Side-chain replacements in an antibody Fv against ribosomal protein bL17

The starting design was an antibody Fv modelled against the strands and adjoining loops of large ribosomal subunit protein bL17 from Mesomycoplasma hyopneumoniae. All structures and binding effects described here were computed rather than measured.

Target sequence: MANPHQIYRHDAAWDRQVFRSLATSLILHGHIKTTLDRAKRLRSVVEKLITKAKKNDLAARRQILSFLYGQKTKAGIKVMPYLFNKVAPRYQERNGGYTRIVRIPSRLGDNSKMAIIELV

Starting design: VH: QVQLVQSGAEVKKPGSSVKVSCKASGGTYSNGFWSWVRQAPGQGLEYLGYIIRIYDVDNYNEKFKGRVTITADKSTSTAYMELSSLRSEDTAVYYCARPKGKGLFGGGPAAVWGQGTMVTVSS VL: DVVMTQSPLSLPVTLGQPASISCRSSQSFNDRLSREALNWFQQRPGQSPRRLIYKASTRDSGVPDRFSGSGSGTDFTLKISRVEAEDVGVYYCMQNVNLLATFGQGTKLEIK

Folding the sequences together gives this model.
């Protein structure tokens, strides 16, 4: 029988797509509900994206586009201008600390530790 | 700009239930984050719990476990707090509270308070 | 349960003099989280509570700049640089690190 860890692992491409989608949702909606572990990872990802977007230079736009590209939805189209025009300007006077993670009750069924992450 | 208006005072007997309403008006609020707080006469503030409607999350102070339920109706912008199995020590002013601003936790918790609803529990 | 302990519980102050109220948390949280979840409220006689400070040090809109908040970790302070007659009331700290808030027991400020 295969190693149980290998049976439940997702490949790196799937993982990148999940976090691309989560980052898009957080940027566009300002908050999302997810697992605590995903919220902690997403904090690092999105705070880096915001820091890059504050520079607002060509290199930053290319790097952010490279990360967010791969979404062909309305949300995927809207997220780049929203990040640069609405989100990043909020934080020009601030260095880091753009998100807050709060724990909420565990999910029924699998007792996963759950959280909400919000742009502050 | 946002205002919270609560239902009127209630007098209840021990063992019964009370349901207090809190209607939000003014401004745009779609996150569904509602808190309830109470204050017994001459005493401090005591948190009952919260809901977050858009995420179907509710959480209550353990002291009130099984007795308190917080609900909300998005179409009327109204939240409700129901407290069952009332005791004389439940006599208090009950407040609803919400954040303000656009985010879920926006400008922090309990930024806007209702006027309070006196609930008196006596036989 | 996180217990918030305020000191003093009764605070008589001469008009125009400074006032300081401390709030201590029974649990240690990381500094960023503790500051983001620390709030101060004022309740004037016969009124609903009013938020003064959130995120440990950010004044709410309409709050005079004589009110300031500070602190991190387990220890937080509310200061009033010059007490005015309208400042009479009870002051509460509150933490909501995991959204289930707990209040301090309150500090009654009065003019002596």
């Amino acid at each position: 029988m295969a190693n149980p860890h290998q049976i439940y692992r997702h490949d790196a491409a799937w993982d990148r797509q999940v976090f691309r989608s989560l980052a898009t949702s957080l940027i566009l909606h300002g908050h999302i509900k997810t697992t605590l572990d995903r919220a902690k990872r997403l904090r690092s990802v999105v705070e880096k994206l915001i820091t890059k977007a504050k520079k607002n230079d060509l290199a930053a736009r290319r790097q952010i586009l490279s990360f967010l590209y791969g979404q062909k939805t309305k949300a995927g189209i809207k997220v780049m201008p929203y990040l640069f025009n609405k989100v990043a300007p909020r934080y020009q006077e601030r260095n880091g600390g753009y998100t807050r993670i709060v724990r909420i009750p565990s999910r029924l069924g699998d007792n996963s530790k759950m959280a909400i992450i919000e742009l502050v | 700009q946002v205002q919270l208006v609560q239902s009127g005072a209630e007098v209840k007997k021990p063992g019964s239930s009370v349901k207090v309403s809190c209607k939000a008006s003014g401004g745009t609020y779609s996150n569904g984050f509602w808190s309830w707080v109470r204050q017994a006469p001459g005493q401090g503030l005591e948190y009952l719990g919260y809901i977050i409607r858009i995420y179907d999350v509710d959480n209550y102070n353990e002291k009130f476990k099984g007795r308190v339920t917080i609900t909300a109706d998005k179409s009327t912008s109204t939240a409700y707090m129901e407290l069952s199995s009332l005791r004389s020590e439940d006599t208090a002013v009950y407040y609803c509270a919400r954040p303000k601003g656009k985010g879920l936790f926006g400008g922090g918790p309990a930024a806007v308070w209702g006027q309070g609803t006196m609930v008196t529990v006596s036989s | 349960d996180v217990v918030m302990t305020q000191s003093p519980l009764s605070l008589p102050v001469t008009l125009g003099q400074p006032a300081s109220i401390s709030c201590r948390s029974s649990q240690s949280f990381n500094d960023r989280l503790s500051r983001e979840a620390l709030n101060w409220f004022q309740q004037r006689p016969g009124q609903s509570p009013r938020r003064l400070i959130y995120k440990a040090s950010t004044r709410d809109s309409g709050v005079p700049d004589r009110f300031s908040g500070s602190g991190s970790g387990t220890d937080f302070t509310l200061k009033i640089s010059r007490v005015e007659a309208e400042d009479v009331g009870v002051y509460y700290c509150m933490q909501n690190v995991n959204l289930l808030a707990t209040f301090g027991q309150g500090t009654k400020l009065e003019i002596k």

Numbering is sequential along each chain rather than by an antibody scheme, and binder residues are marked VH or VL. In CDR-H2, VH Y55 lay against target H31, I32, K33 and I116, while VH V57 and VH N59 met target I104 and P105, respectively. In CDR-H3, VH L104 and VH F105 together covered target H31, V102, I116 and E118. VL R32 touched target G97, and VL L99 touched target V102. Each mutant was built from and compared with the parent, meaning the best design at that point.

VH Y55->Q replaced a ring that lay across target H31, I32, K33 and I116 and hydrogen-bonded to the side chain and backbone of H31. The mutant was probably inferior by the score. Glutamine kept the bond to the histidine side chain but lost the one to its backbone, along with the packing against target I32 and K33, suggesting that it covered too little surface.

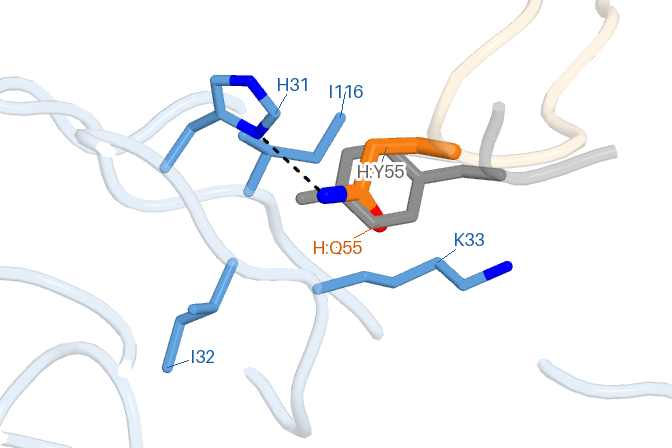
VH Y55->Q, with the old side chain in gray, the new one in orange, and target H31, I32, K33 and I116 in blue. These views use one predicted model apiece and draw its polar contacts as dashes; a bond that most other predictions lack is treated as absent in the text.

VH F105->R put a positive charge where phenylalanine had rested on target V102, I116 and E118. This was predicted to weaken binding greatly. The mutant could not be placed reliably, so its contacts were unknown, but burying a charge against valine and isoleucine is likely to be costly.

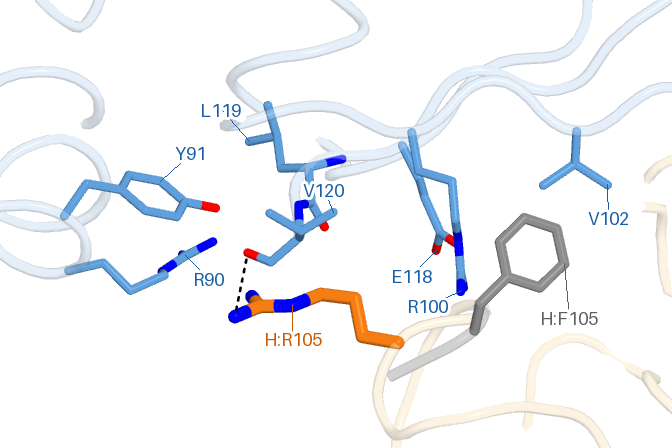
VH F105->R among target residues including R100, V102 and E118.

VH L104->Y enlarged a residue that contacted target H31 and I116 and bonded through its backbone to target E118. Predicted binding was about unchanged, and the parent was kept. Tyrosine only grazed target E118, but VH F105 reached target H31, and the backbones of VH G103 and VH G106 bonded to target H31 and R100, respectively. The rest of the loop apparently compensated.

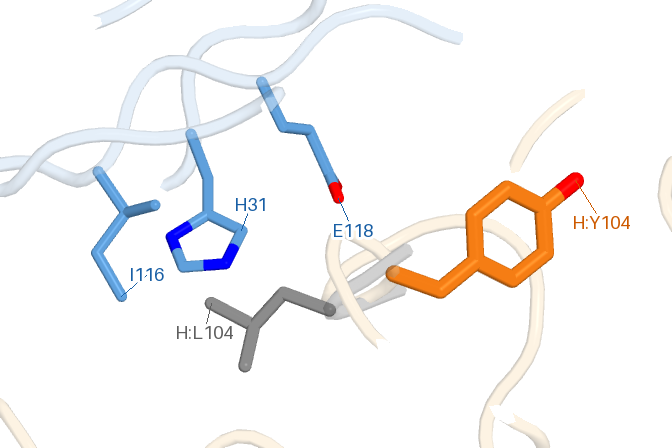
VH L104->Y beside target H31, I116 and E118.

VH I54->T and VH L104->Y were made together. The isoleucine had brushed target H31, and the leucine had lain against target H31 and I116. The modelled interface probably deteriorated. Tyrosine preserved the leucine's contacts, but threonine found no lasting partner, and VH Y55 lost part of its hold on target H31 and K33. That loosening may explain the result, though the threonine was never tested alone.

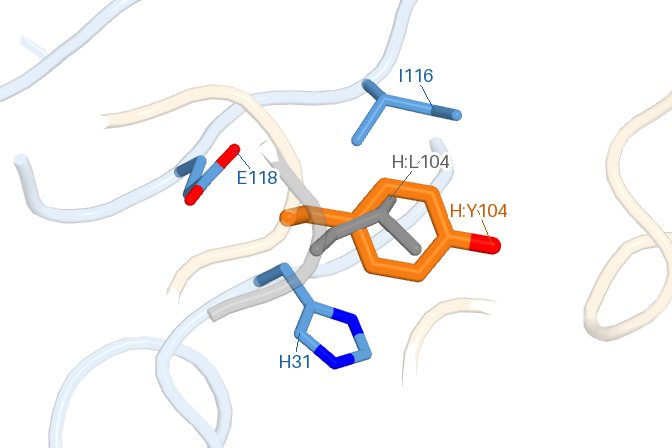
VH L104->Y in the double mutant, with target H31, I116 and E118.

VL N98->F replaced a CDR-L3 residue in marginal contact with target R103. By the score, this mutant was probably inferior. The ring settled against that arginine, VL L99 bonded to its backbone, and VL E36 formed a salt bridge with target R100. These added contacts did not explain the outcome.

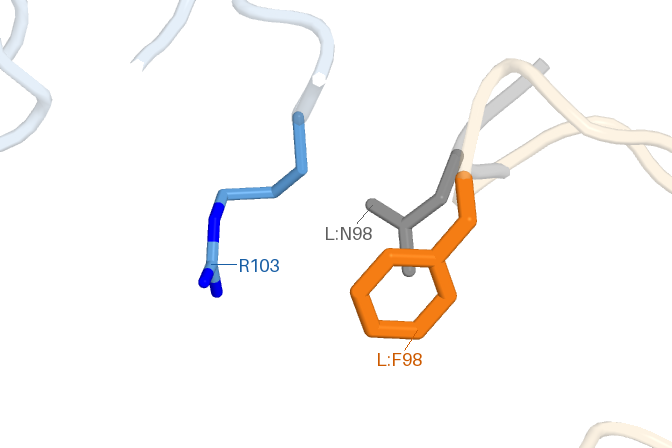
VL N98->F next to target R103.

VH F105->Y added a hydroxyl to the ring that sat on target V102, I116 and E118. The replacement was predicted to destabilize the complex. Tyrosine kept the same contacts, and others appeared, including a bond from the VH G106 backbone to target E118. No lost contact accounted for the result, although the hydroxyl may have been costly to remove from water.

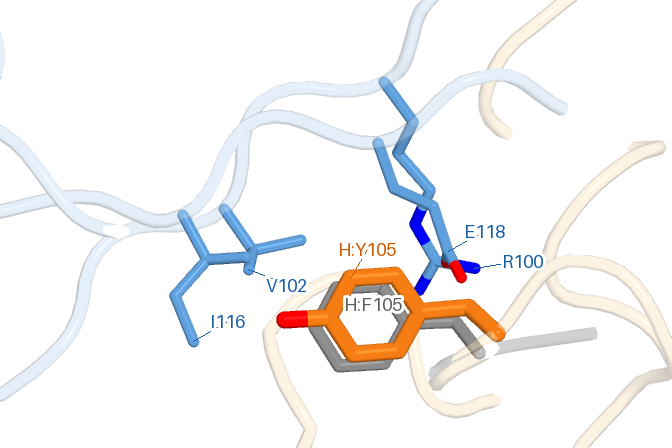
VH F105->Y with target R100, V102, I116 and E118.

VH F105->K exchanged the same ring, on target V102, I116 and E118, for a flexible chain ending in an amine. The mutant was far inferior by the score. As with arginine, no dependable binding geometry emerged. The site appeared to need a nonpolar group despite the acidic target E118, and nearby target R100 may also have repelled the charge.

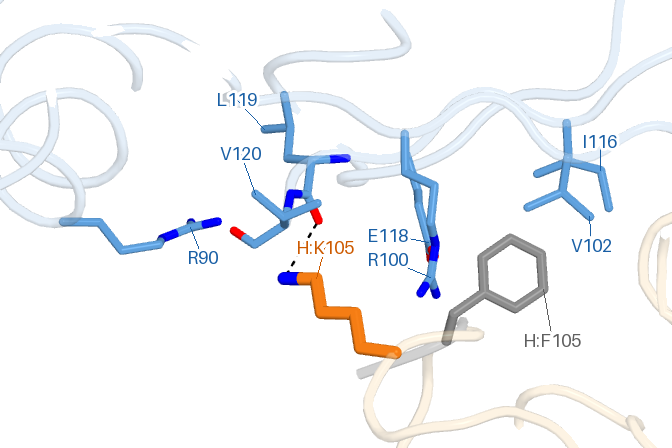
VH F105->K among target residues including R100, V102, I116 and E118.

VH V57->W greatly enlarged a side chain that touched target I104. The modelled interface neither improved nor deteriorated appreciably. Tryptophan reached target P105 as well, and the Fv shifted, gaining a salt bridge from VL D31 to target R103 while VH Y55 lost some contacts with target H31, I32 and K33. Gains and losses plausibly cancelled.

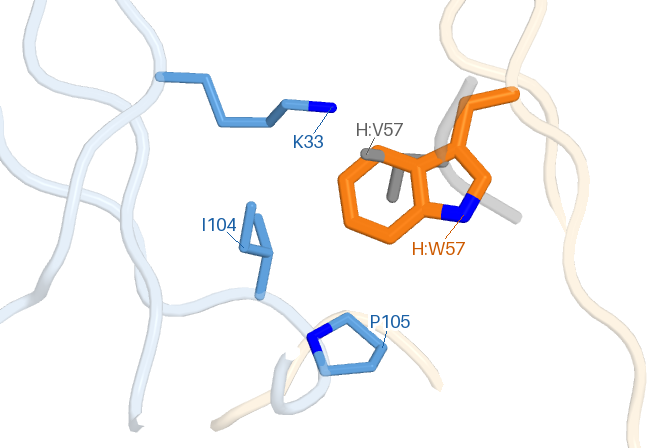
VH V57->W near target K33, I104 and P105.

VL N96->Y altered a CDR-L3 position that had no persistent contact with the target. The mutant was level with the parent by the score and was not kept. Tyrosine lay against target R100 and hydrogen-bonded to it, but VL L99 left target V102 and VH K102 approached the similarly charged target R90, perhaps offsetting the gain.

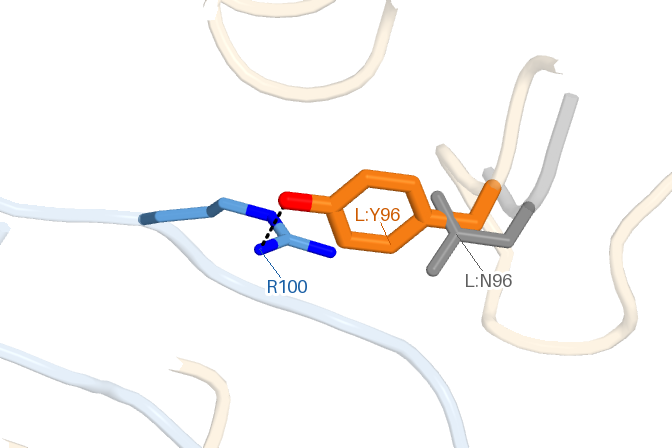
VL N96->Y beside target R100.

VH Y55->F removed the hydroxyl from the ring bonded to target H31, while VH G103->R added a side chain where glycine had skimmed target E118. Together they left predicted binding much as it was. Phenylalanine retained the ring's packing but lost the hydrogen bonds to target H31. Arginine reached target E118 and V120 and bonded to the backbone of target L119 and V120, though close to target R90. One replacement may have masked the other.

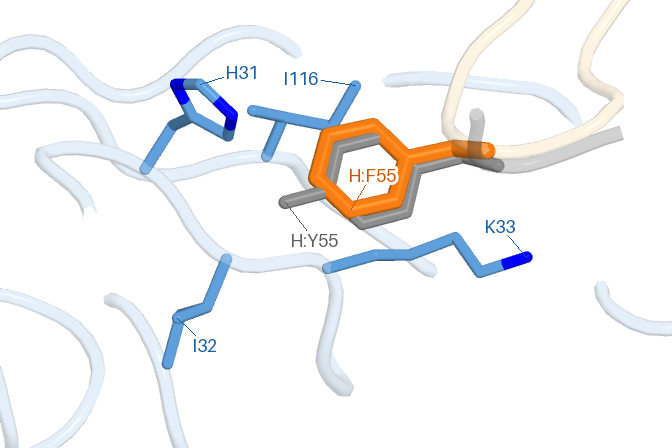
VH Y55->F with target H31, I32, K33 and I116.

VL A37->E introduced an acid into CDR-L1, where alanine had made only glancing contact with target R100. It was predicted to strengthen binding, and this mutant became the parent. Glutamate itself held no steady contact, but VL L33 now met target I101 and VL N98 met target R103. A negative charge may have suited this arginine-rich surface even without a fixed partner.

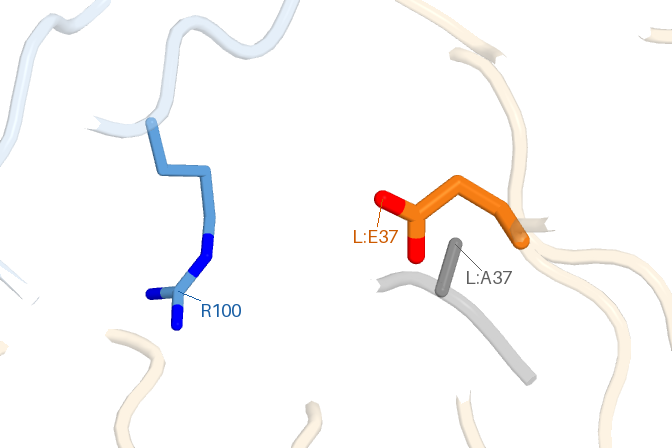
VL A37->E near target R100.

VH F105->Y was tried in the new parent, where phenylalanine contacted target I116 and E118. The modelled interface deteriorated. The Fv shifted, and tyrosine lay against target R100 instead, with backbone bonds to target R100 and E118, while VL L33 lost target I101. The hydroxyl thus seemed poorly suited to this site in both backgrounds.

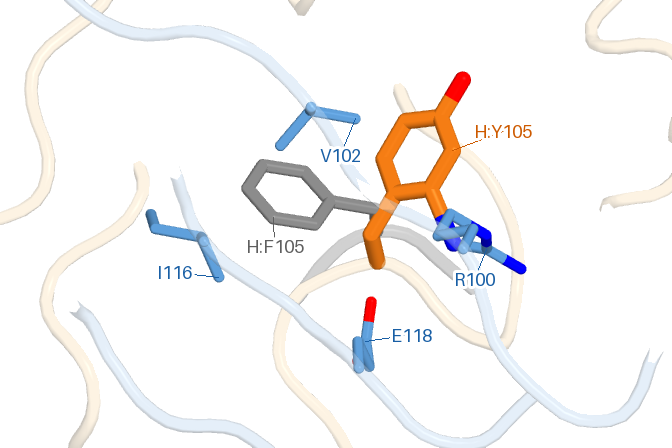
VH F105->Y in the VL E37 background, with target R100, V102, I116 and E118.

VH I54->A trimmed a side chain that only just reached target H31. The predicted stability of the complex hardly changed. Alanine made no lasting contact; VH Y55, VH L104 and VH F105 loosened somewhat, while VL L33 gained target L36. The isoleucine side chain apparently contributed little.

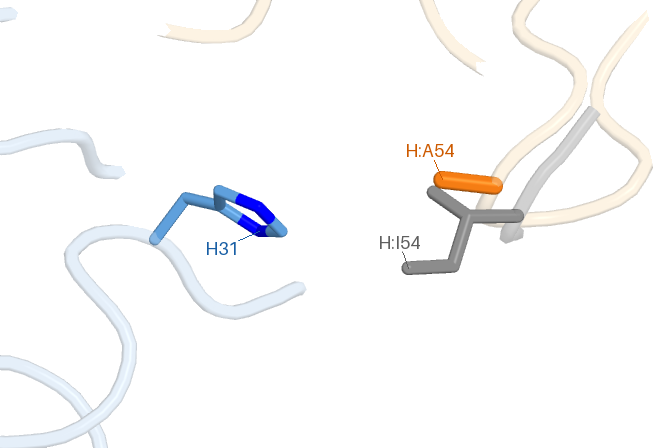
VH I54->A next to target H31.

VH Y55->N put a short amide in place of the ring spanning target H31, I32, K33 and I116. It was predicted to destabilize the complex severely. Asparagine still hydrogen-bonded to target H31 and, through its backbone, to target K33, but its packing shrank to target I116, and CDR-H3 lost contacts too. As with glutamine, polar bonds seemed unable to substitute for a broad aromatic face.

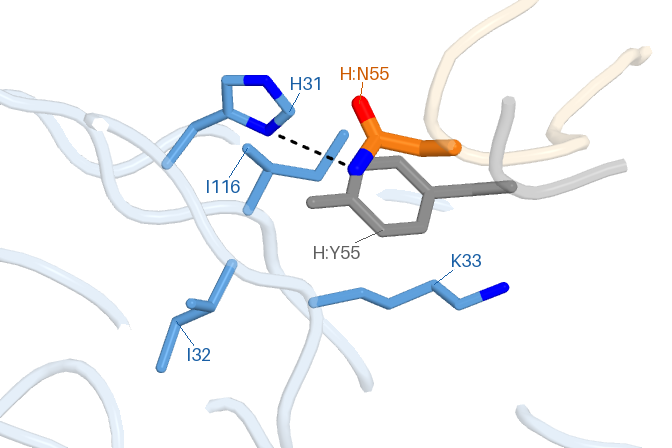
VH Y55->N with target H31, I32, K33 and I116.

VH L104->T was combined with VL D31->E. The leucine had rested on target H31 and I116, and the aspartate had lightly touched target R103. By the score, the mutant and parent were about equal. Threonine only brushed target R100 and E118, and glutamate had no regular partner. VH F105 took up contact with target H31 and the VH G106 backbone bonded to target E118, again suggesting that CDR-H3 could adjust.

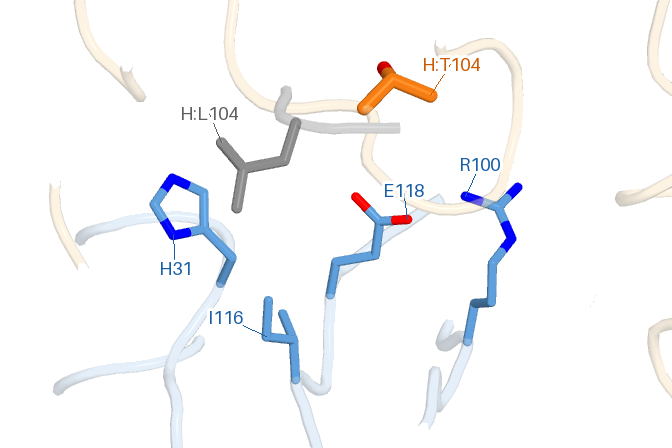
VH L104->T near target H31, R100, I116 and E118.

VH G103->R was then made alone, at the glycine that grazed target E118. It was predicted to stabilize the complex and was carried forward alongside VL E37. The arginine's only evident interaction was its closeness to the positively charged target R90, which did not explain the gain. Its reach to target L119 and V120 in the earlier double mutant offered a possible reason.

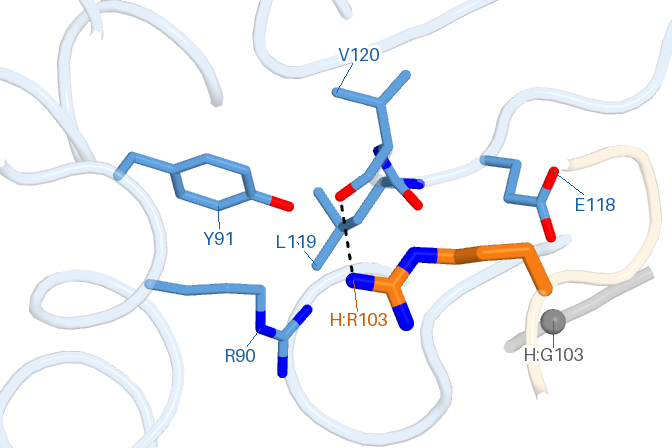
VH G103->R among target R90, Y91, E118, L119 and V120.

VH N59->L and VL L33->E changed, respectively, a residue touching target P105 and one with no consistent contact in this parent. Predicted binding stayed about the same, so neither was kept. The new leucine still met target P105, while glutamate formed a salt bridge with target R43 and contacted target I101. The salt bridge may have done little more than repay the cost of shedding water.

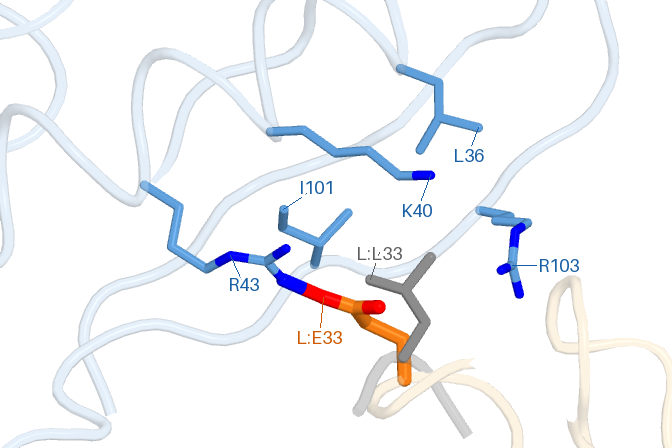
VL L33->E with target L36, K40, R43, I101 and R103.

VH Y55->W offered a larger ring in place of the tyrosine on target H31, I32, K33 and I116. The mutant was comparable by the score, and tyrosine was retained. Tryptophan covered the same residues and hydrogen-bonded to target H31, supporting the idea that aromatic coverage was the main need here.

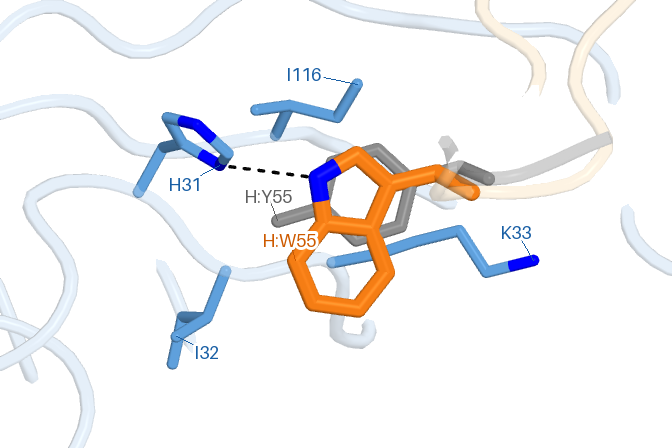
VH Y55->W beside target H31, I32, K33 and I116.

VH F105->I was paired with VL N98->D. The phenylalanine had contacted target R100, V102, I116 and E118, and the asparagine had lain against target R103. The modelled interface improved, and both replacements were kept. Isoleucine lost target I116 but preserved the other contacts, including the backbone bond to target E118. Aspartate gained a salt bridge to target R103 and a hydrogen bond to its backbone, while VL L33 reached target K40 and R43. Charge pairing alongside a still nonpolar VH side chain was a plausible explanation, but neither replacement could be credited separately.

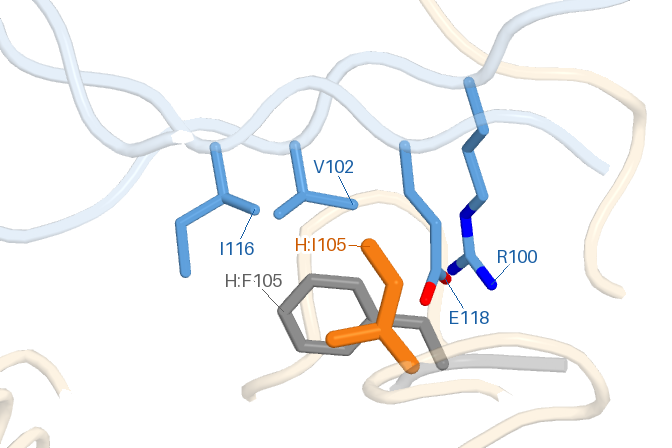
VH F105->I with target R100, V102, I116 and E118.

That mutant was the best design overall, carrying VH G103->R, VH F105->I, VL A37->E and VL N98->D. It was far superior to the starting design by the score, and its interface was predicted with confidence.

Final design: VH: QVQLVQSGAEVKKPGSSVKVSCKASGGTYSNGFWSWVRQAPGQGLEYLGYIIRIYDVDNYNEKFKGRVTITADKSTSTAYMELSSLRSEDTAVYYCARPKGKRLIGGGPAAVWGQGTMVTVSS VL: DVVMTQSPLSLPVTLGQPASISCRSSQSFNDRLSREELNWFQQRPGQSPRRLIYKASTRDSGVPDRFSGSGSGTDFTLKISRVEAEDVGVYYCMQNVDLLATFGQGTKLEIK

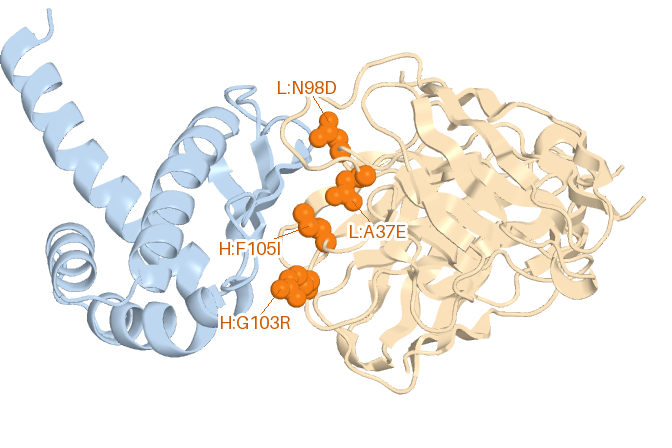
The whole final complex, with the target in pale blue, the binder in pale orange and the side chains that differ from the start as orange spheres.

The predictions favored a binder that covered the target's strands with aromatic and nonpolar side chains and set acids beside its arginines. VH position 55 called for a broad ring over target H31, I32, K33 and I116, with tyrosine and tryptophan about equivalent. VH position 105 called for a nonpolar side chain near target V102, either phenylalanine or, in the company of VL D98, isoleucine. In the final model, the backbone of VH residues 104 to 106 held target E118, and VH R103 reached target V120 and the backbone of target L119 despite the nearby target R90. VL E37 and VL D98 formed salt bridges with target R100 and R103, respectively.

VH positions 57, 59 and 104 tolerated the alternatives tried in at least one mutant each, and extra contacts alone did not reliably strengthen predicted binding. The predictions argued against small amides at VH position 55, probably against phenylalanine at VL position 98, and against tyrosine or, above all, a positive charge at VH position 105.